Side-chain replacements in an antibody Fv against an OmpR family regulator

The target was a DNA-binding response regulator of the OmpR family from Alphaproteobacteria, possibly a single domain of the full protein. Its site combined a helical face with neighbouring loops rich in methionine and acidic residues.

Target sequence: MKRILLVEDEILISLNSSMLLEDEGFAVDVAFNGEQGLDLALARSPDLIVTDYMMPRMDGLTFIMEARARGVTVPILLTTSMPEKGLSETYRGGHDAYLAKPYNAEQLLALVRRLLG

Starting Fv: VH: QVQLVQSGAEVKKPGASVKVSCKASGYTFTDYYMHWVRQAPGQGLEWMGYIHLEDGNAKYAQNFQDRVTMTRDTSISTAYMELSRLRSDDTAVYYCARDGGGGSDYNAFDYWGQGTTVTVSS VL: DIVMSQSPSSLSASVGDRVTITCKSSQSLYYLYSKKNALAWYQQKPGKSPKLLIYWASTRASGVPDRFSGSGSGTDFTLTISSLQPEDFATYYCQQDYVGITFGQGTKLEIK

Here is the predicted structure of the unmutated complex.
């Protein structure tokens, strides 16, 4: 069973996405900001990380960079309403795929299956 | 000198809407998040949500998800909170509060507006 | 939601006293790898907006006097005022931001 870490600070989006992924046979751990995301990425050893960008505390780009610096190598899907070319100049990459908001279940699942496959 | 100056007091009937403004000065408006917090008379503090001022993306507390809208106008460094379908238990002081966000060292809500009293009565 | 319970609800004290106010969360606020707690303290005087005192459980905000200190970790937190001054009589709130944001119900500190 593949394990997905979902990092999303909006509770309704987090609930809907985790239920969708669980219905597809994945185990899902949920973090509500980048700080929790980092704790779970290092403690739970997920097979895939799905993270939002715009979060208070530790944003998704900072989370990705910190996780990579600590040796997390699994695929990372970045979701955001921001254009991919508009990401911070200090961000040195680290995500493996990008999904613009708004997106539907089919778009999310297609990318998740591709990244795990 | 950081300041957050809010719009004046409002008296509303049940079912109406209210829009509160929060004008920022003394810092780079779009480097921060803006939160809204309310306080009913004699009660504690209740968080309503935040807006990321650069891109306008907002997140709301579950209790308010259906009724609150947070927006901003970056050209005048002003954040807005609109609460619709008002009830008498929405009577409160409404505060805006600045949050440093995830890109720098966080320091909680370091500056607050002076508050806007909203009274909802028949 | 994470419930924040403050104790006591009110407290009478004299200028010069040492006071402690406690805050208990319904779940841990501790970030294991960052080694930080998602906990802040605010002071509010009647008719005024809240003022930040402490964040990350123990870090004093800029301009806050040394007599204010925060301690604790996980679920149990304390605000200490080592020697009360006349301007310290106010209501104090703890606040978590581990999951969403919630405040304690407040502790009113009154002059004896």
């Amino acid at each position: 069973m593949k394990r997905i870490l979902l990092v999303e600070d909006e509770i309704l989006i987090s609930l809907n996405s985790s239920m969708l992924l669980e219905d597809e046979g994945f185990a899902v751990d949920v973090a509500f900001n980048g700080e929790q995301g980092l704790d779970l990425a290092l403690a739970r050893s997920p097979d895939l990380i799905v993270t939002d960008y715009m979060m208070p505390r530790m944003d998704g780009l900072t989370f990705i960079m910190e996780a990579r610096a600590r040796g997390v190598t699994v695929p990372i899907l970045l979701t955001t309403s921001m254009p991919e070319k508009g990401l911070s100049e200090t961000y040195r990459g680290g995500h493996d795929a990008y999904l613009a908001k708004p997106y539907n279940a089919e778009q999310l699942l297609a990318l998740v299956r591709r990244l795990l496959g | 000198q950081v300041q957050l100056v809010q719009s004046g007091a409002e008296v509303k009937k049940p079912g109406a809407s209210v829009k509160v403004s929060c004008k920022a000065s003394g810092y780079t408006f779009t480097d921060y998040y803006m939160h809204w917090v309310r306080q009913a008379p004699g009660q504690g503090l209740e968080w309503m949500g935040y807006i990321h001022l650069e891109d306008g993306n907002a997140k709301y507390a579950q209790n308010f998800q259906d009724r609150v809208t947070m927006t901003r106008d970056t050209s005048i460094s002003t954040a807005y909170m609109e609460l619709s379908r008002l009830r008498s238990d929405d009577t409160a002081v409404y505060y805006c509060a600045r949050d440093g966000g995830g890109g720098s060292d966080y320091n909680a809500f370091d500056y607050w507006g002076q508050g806007t009293t909203v009274t909802v009565s028949s | 939601d994470i419930v924040m319970s403050q104790s006591p609800s009110s407290l009478s004290a004299s200028v010069g006293d040492r006071v402690t106010i406690t805050c208990k969360s319904s779940q841990s606020l501790y970030y294991l790898y960052s080694k930080k707690n998602a906990l802040a303290w605010y002071q509010q005087k009647p008719g005024k907006s809240p003022k930040l005192l402490i964040y990350w459980a123990s870090t004093r905000a800029s301009g806050v006097p040394d007599r204010f200190s925060g301690s604790g970790s996980g679920t149990d937190f304390t605000l200490t005022i080592s020697s009360l001054q006349p301007e310290d009589f106010a209501t104090y709130y703890c606040q978590q931001d581990y999951v969403g944001i919630t405040f304690g119900q407040g502790t009113k500190l009154e002059i004896k």

Numbering is sequential along each chain. Binder residues are marked heavy or light, and all others belong to the target. All structures and outcomes were computed, and remain plausible but untested predictions.

Initially, the heavy chain covered the target loops around Asp9 and Met54 to Arg57, while the light chain lay mainly along Phe32 to Leu42.

1. The first round put phenylalanine in place of light Tyr31, which hydrogen-bonded to Asn33 and rested against Glu35 and Gln36. With this replacement, predicted binding weakened sharply. No reliable pose emerged, although the missing hydroxyl may have mattered in this particular background.

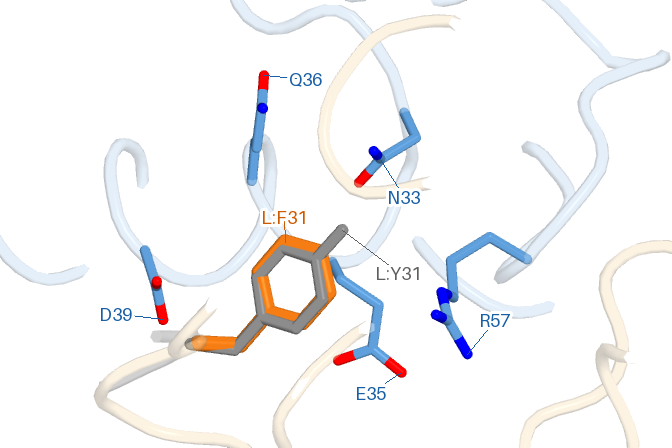
Phenylalanine in place of light Tyr31 near Asn33 and Gln36, with the old side chain gray, the new orange and target residues blue. Only one of the repeated predictions is pictured each time, with dashes for its possible hydrogen bonds; some don't hold up in repeat predictions, and the text doesn't count them.

2. Arginine went in place of heavy His52, which contacted Met54, aspartate in place of heavy Gly102, which skirted Met55 to Asp59, and leucine in place of light Tyr30, which grazed Asp39. The variant was predicted to be far less able to bind. Its placement was uncertain, and no single replacement could be blamed.

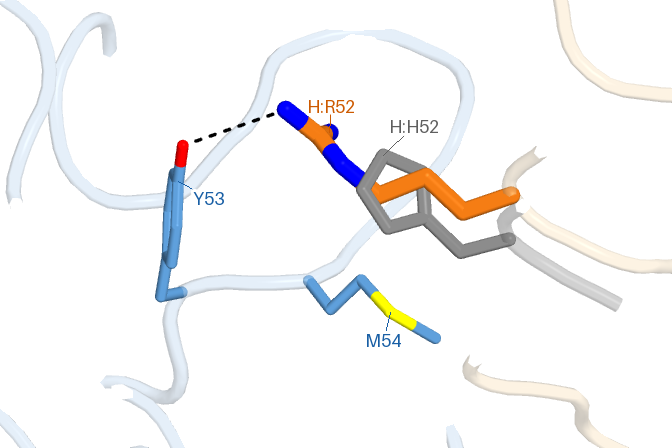
Arginine in place of heavy His52, near Tyr53 and Met54.

3. Tyrosine in place of heavy Asp55, which met Met54 and Met82, accompanied lysines in place of light Tyr33, against Asp39 and Leu42, and light Ser34, hydrogen-bonded to Glu35. Relative to the running best, these made the modelled interaction much weaker. No dependable pose resulted; positive charge near an acidic helix was apparently not enough.

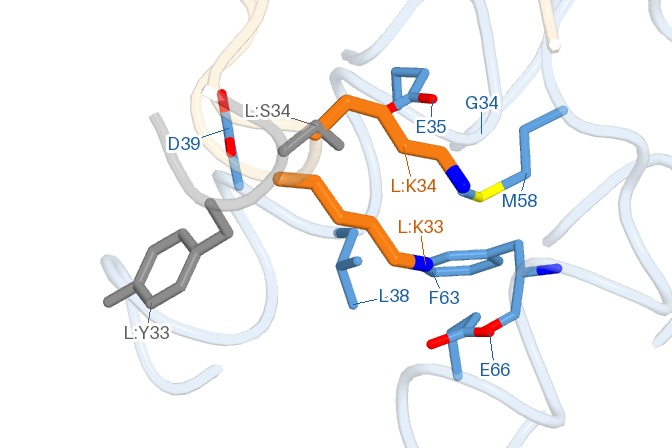
Lysines in place of light Tyr33 and Ser34, superimposed on the earlier pose near Glu35 and Asp39.

4. This round combined arginine in place of heavy His52 and asparagine in place of heavy Asp55, both Met54 contacts, with aspartate in place of heavy Tyr106, which lay against Arg57. Adding these was expected to make binding weaker. The geometry was too uncertain to show why.

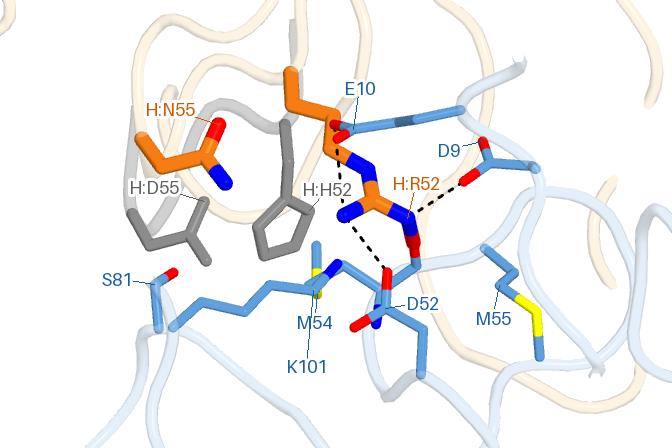
Arginine and asparagine in place of heavy His52 and Asp55, near Met54 and Ser81.

5. Threonine was tried in place of light Val99, which leaned on Phe32. Predicted binding stayed about level, and valine was kept. The similarly shaped threonine preserved that contact and hydrogen-bonded to Gln36, perhaps only repaying the cost of taking its hydroxyl out of water.

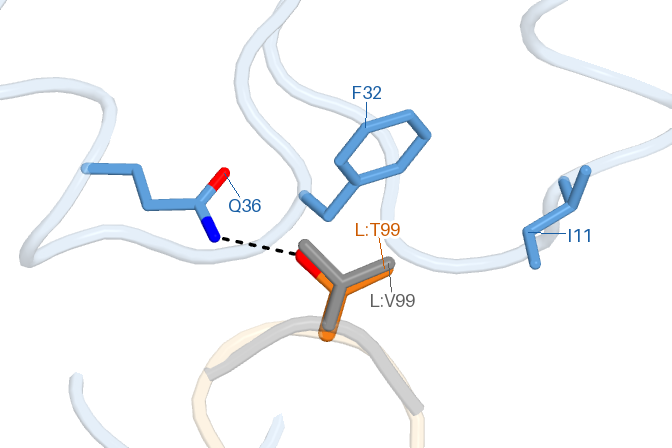
Threonine in place of light Val99, near Phe32 and Gln36.

6. Valine in place of heavy Gly103 and aspartate in place of light Tyr30 altered marginal contacts with Asp59 and Asp39, respectively. Phenylalanine also went in place of light Tyr98, which lay on Gln36 and bonded through its backbone to Asn33 and Gln36. If these replacements were made, binding would be expected to suffer. Without a trustworthy pose, the cause remained open.

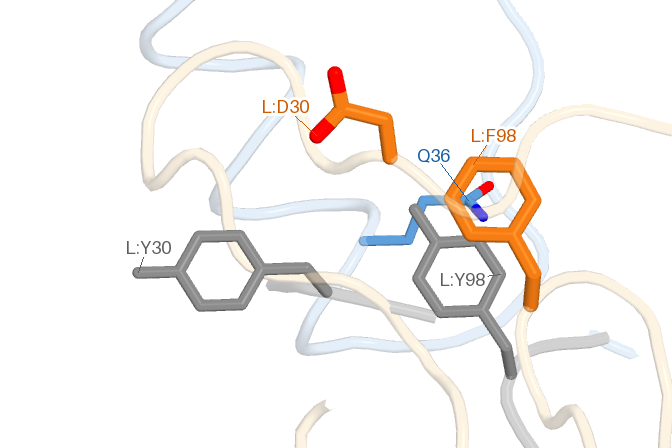
Phenylalanine and aspartate in place of light Tyr98 and Tyr30, with Gln36.

7. Phenylalanine went in place of heavy Tyr33, which covered Met55 and Pro56 and hydrogen-bonded to the Met55 backbone. With it came arginine in place of heavy Gly102, at the fringe of that loop, and glutamine in place of light Val99, against Phe32. With these replacements, predicted binding improved, and all three entered the running best. The phenylalanine lost the hydrogen bond but reached Met54, the arginine bonded to Tyr53, and the glutamine stayed on Phe32. Heavy Asp99 gained a salt bridge to Arg57, while heavy Asp55 left Met54. Fuller engagement of this loop may have helped, though the contributions could not be separated.

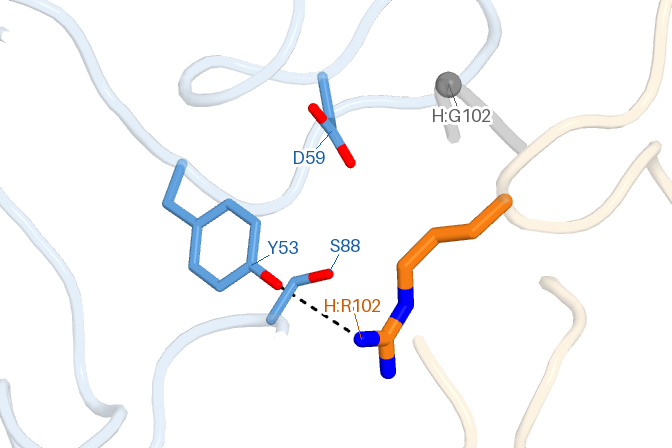
Arginine in place of heavy Gly102 near Tyr53 and Asp59, with the old binder superimposed on the new pose.

8. Arginine was put in place of light Tyr31, which still engaged Asn33, Glu35 and Gln36. This was predicted to leave the Fv much less able to bind. No credible pose was found; a flexible, charged chain may have substituted poorly for a flat ring, despite the nearby acids.

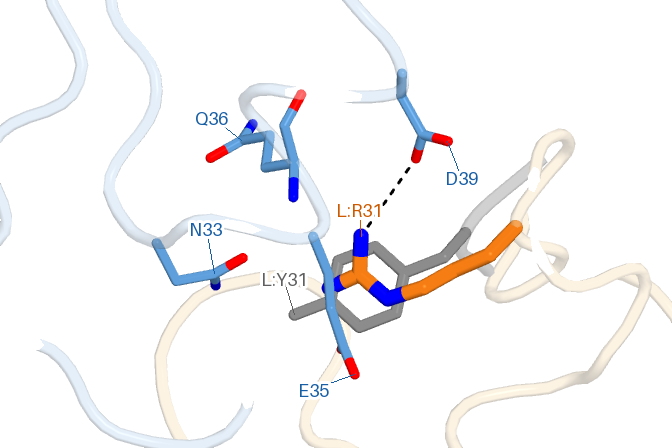
Arginine in place of light Tyr31, near Asn33, Glu35 and Gln36.

9. Alanine went in place of heavy Asp55, by then hydrogen-bonded to Ser81, phenylalanine in place of light Tyr31, bonded to Asn33, and methionine in place of light Tyr33, against Asp39 and Leu42. Relative to the running best, these made the computed interaction stronger, and they were carried forward. The alanine contacted Met54 and Met82, the phenylalanine lay across Asn33, Glu35 and Gln36, and the methionine added Leu38. Light Gln99 gained a hydrogen bond to Gln36, while heavy Arg102 lost its bond to Tyr53. Better nonpolar packing plausibly contributed. The phenylalanine that fared badly alone in round 1 was acceptable here, suggesting that its effect depended on context.

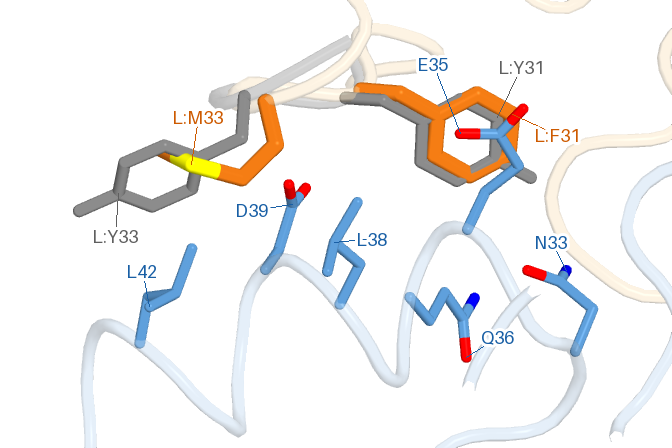
Methionine and phenylalanine in place of light Tyr33 and Tyr31, near Gln36, Leu38 and Leu42.

10. Serine was tried in place of light Thr59, which had no persistent target contact. Adding it was expected to make binding essentially no different, and it was not retained. Serine likewise stayed clear of the target, which probably explained the result.

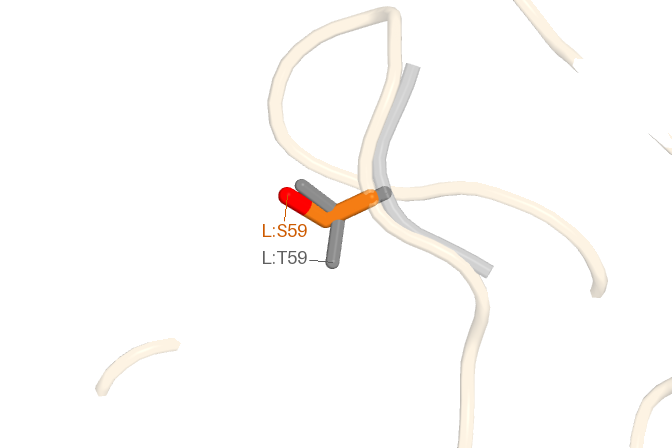
Serine in place of light Thr59, with no target residue close enough to show.

11. Asparagine went in place of heavy Lys59, which formed salt bridges with Glu8, Asp9 and Asp52 and touched Glu10. Predicted binding went up, making this the running best. Asparagine hydrogen-bonded to the Asp9 backbone instead. Contacts alone did not explain the gain, but a compact neutral group may have cost less to bury than a charged lysine.

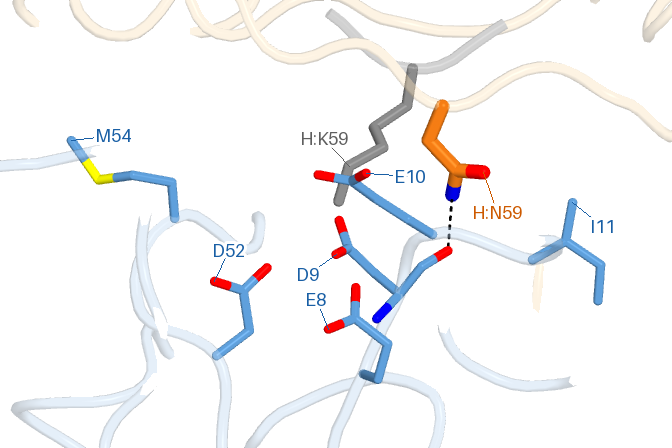
Asparagine in place of heavy Lys59, near Glu8, Asp9 and Asp52.

12. Glutamine in place of heavy Tyr106, now without a lasting contact, joined tyrosine in place of heavy Asn107, against Arg57, and arginine in place of light Phe31, against Glu35 and Gln36. Were these made, binding would be expected to be severely compromised. The complex could not be placed reliably. Round 8 made the arginine a suspect, without clearing the others.

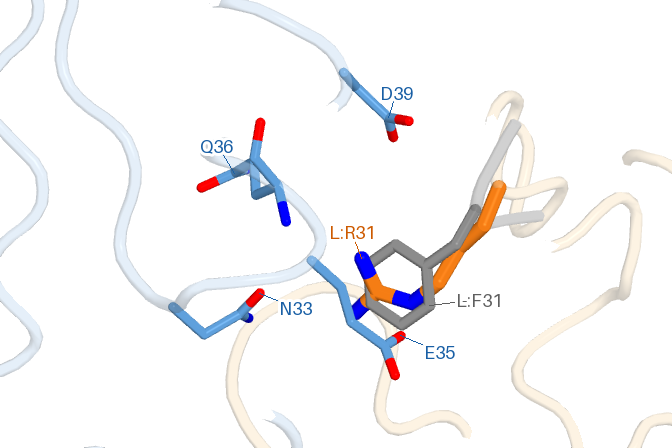
Arginine in place of light Phe31, near Glu35 and Gln36.

13. Tyrosine returned in place of heavy Phe33, which spanned Met54 to Pro56. Histidine went in place of heavy Arg102, now touching Asp59 and again bonded to Tyr53, and phenylalanine in place of light Met33, which contacted Leu38, Asp39, Leu42 and Arg70. With these, modelled binding weakened. The tyrosine regained its Met55 bond but lost Met54, the histidine bonded to Asp59 rather than Tyr53, and the phenylalanine lost Leu38 and Arg70. Any of these losses could have contributed.

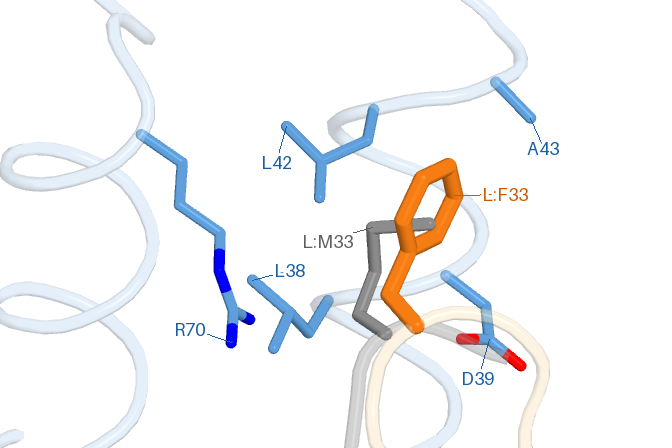
Phenylalanine in place of light Met33, near Leu38, Leu42 and Arg70.

14. This round put isoleucine in place of heavy His52, serine in place of heavy Arg102 and threonine in place of light Tyr98, whose partners included Met54, Tyr53 and Gln36, respectively. The variant was predicted to be far less able to bind. The isoleucine held Met54, the serine touched only Asp59, and the threonine kept both backbone bonds but no longer packed against Gln36. The shorter reach of the last two was a possible cause.

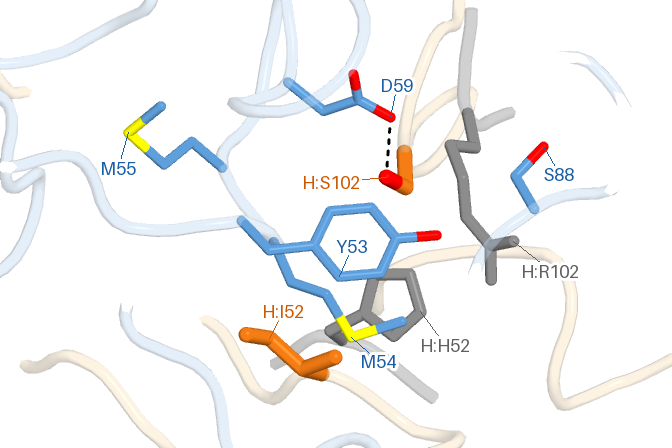
Serine and isoleucine in place of heavy Arg102 and His52, near Tyr53, Met54 and Asp59.

15. Tyrosine went in place of heavy Asn59, the partner of the Asp9 backbone. Relative to the running best, it made the predicted interaction weaker. The ring only grazed Asp9, and light Met33 lost its backbone bond to Arg70. Tyrosine was probably too long to reproduce the amide's hydrogen bond.

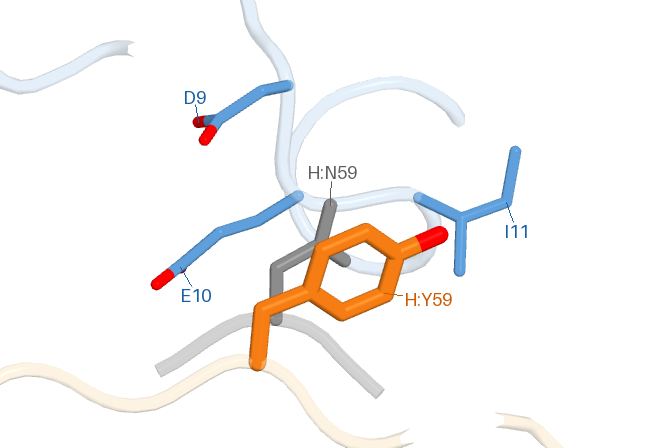
Tyrosine in place of heavy Asn59, near Asp9 and Glu10.

16. Isoleucine in place of heavy Ala55, against Met82, accompanied tyrosine in place of heavy Asn107, against Arg57, and phenylalanine in place of light Met33, spanning Leu38, Leu42 and Arg70. Adding these was expected to make binding weaker. The isoleucine gained Met54 and the tyrosine bonded to Glu35, but the phenylalanine lost Arg70, as in round 13. That loss, or the added bulk, may have outweighed the new contacts.

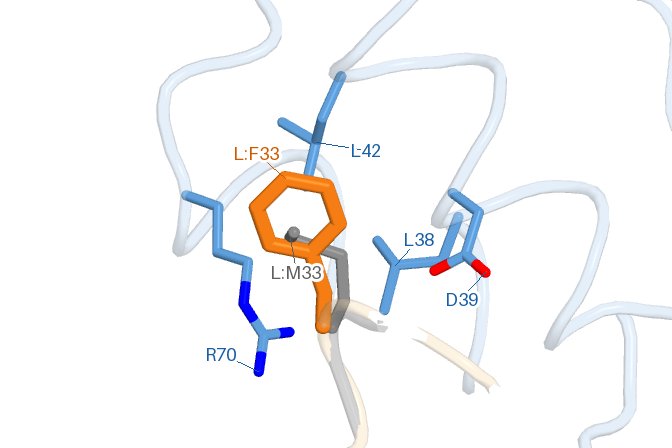
Phenylalanine in place of light Met33, near Leu38, Asp39 and Arg70.

17. Valine was tried in place of light Tyr98, which lay on Gln36 and made backbone bonds to it and Asn33. Predicted binding went down. Only the Asn33 bond survived, and hydrogen bonds from light Gln99 to Gln36 and light Met33 to Arg70 also disappeared. The tyrosine may have helped seat the light chain on the helix.

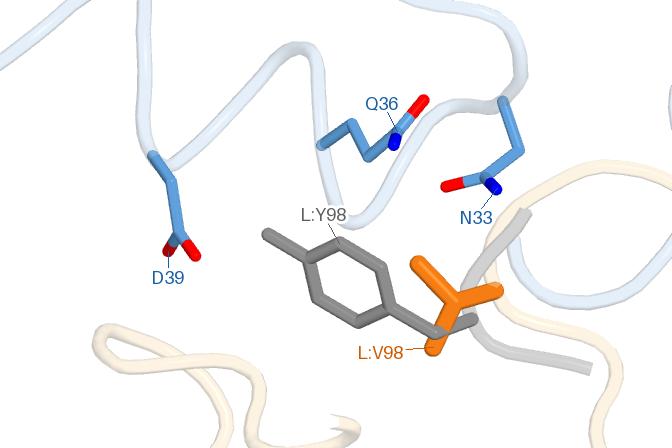
Valine in place of light Tyr98, near Asn33 and Gln36.

The best design overall came from round 11. It carried heavy Phe33, Ala55, Asn59 and Arg102 with light Phe31, Met33 and Gln99. It was predicted to bind far better than the starting Fv, with moderate confidence in its interface.

Final Fv: VH: QVQLVQSGAEVKKPGASVKVSCKASGYTFTDYFMHWVRQAPGQGLEWMGYIHLEAGNANYAQNFQDRVTMTRDTSISTAYMELSRLRSDDTAVYYCARDGGRGSDYNAFDYWGQGTTVTVSS VL: DIVMSQSPSSLSASVGDRVTITCKSSQSLYFLMSKKNALAWYQQKPGKSPKLLIYWASTRASGVPDRFSGSGSGTDFTLTISSLQPEDFATYYCQQDYQGITFGQGTKLEIK

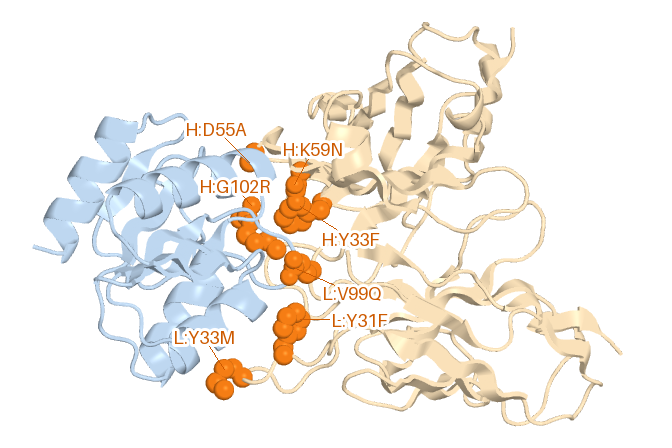
The final complex, with the target pale blue, the binder pale orange and the replaced side chains as orange spheres.

On the target loops, the predictions favored a compact neutral amide at heavy 59 for the Asp9 backbone, the only gain traced to one replacement. In combination, they favored phenylalanine at heavy 33 over Met54 to Pro56, alanine at heavy 55 beside Met82, and a long arginine at heavy 102 reaching Tyr53. Heavy Tyr50 and His52 held Asp9 and Met54, while heavy Asp99 and light Asp97 paired with Arg57.

On the helical face, they favored aromatic rings at light 31 and 98 against Gln36, a flexible methionine at light 33 among Leu38, Leu42 and Arg70, and hydrogen bonds to Glu35 and Asp39. Light 99 tolerated several side chains against Phe32. The predictions argued against arginine at light 31, valine at light 98 and tyrosine at heavy 59 and, less directly, against phenylalanine at light 33 or replacing heavy His52.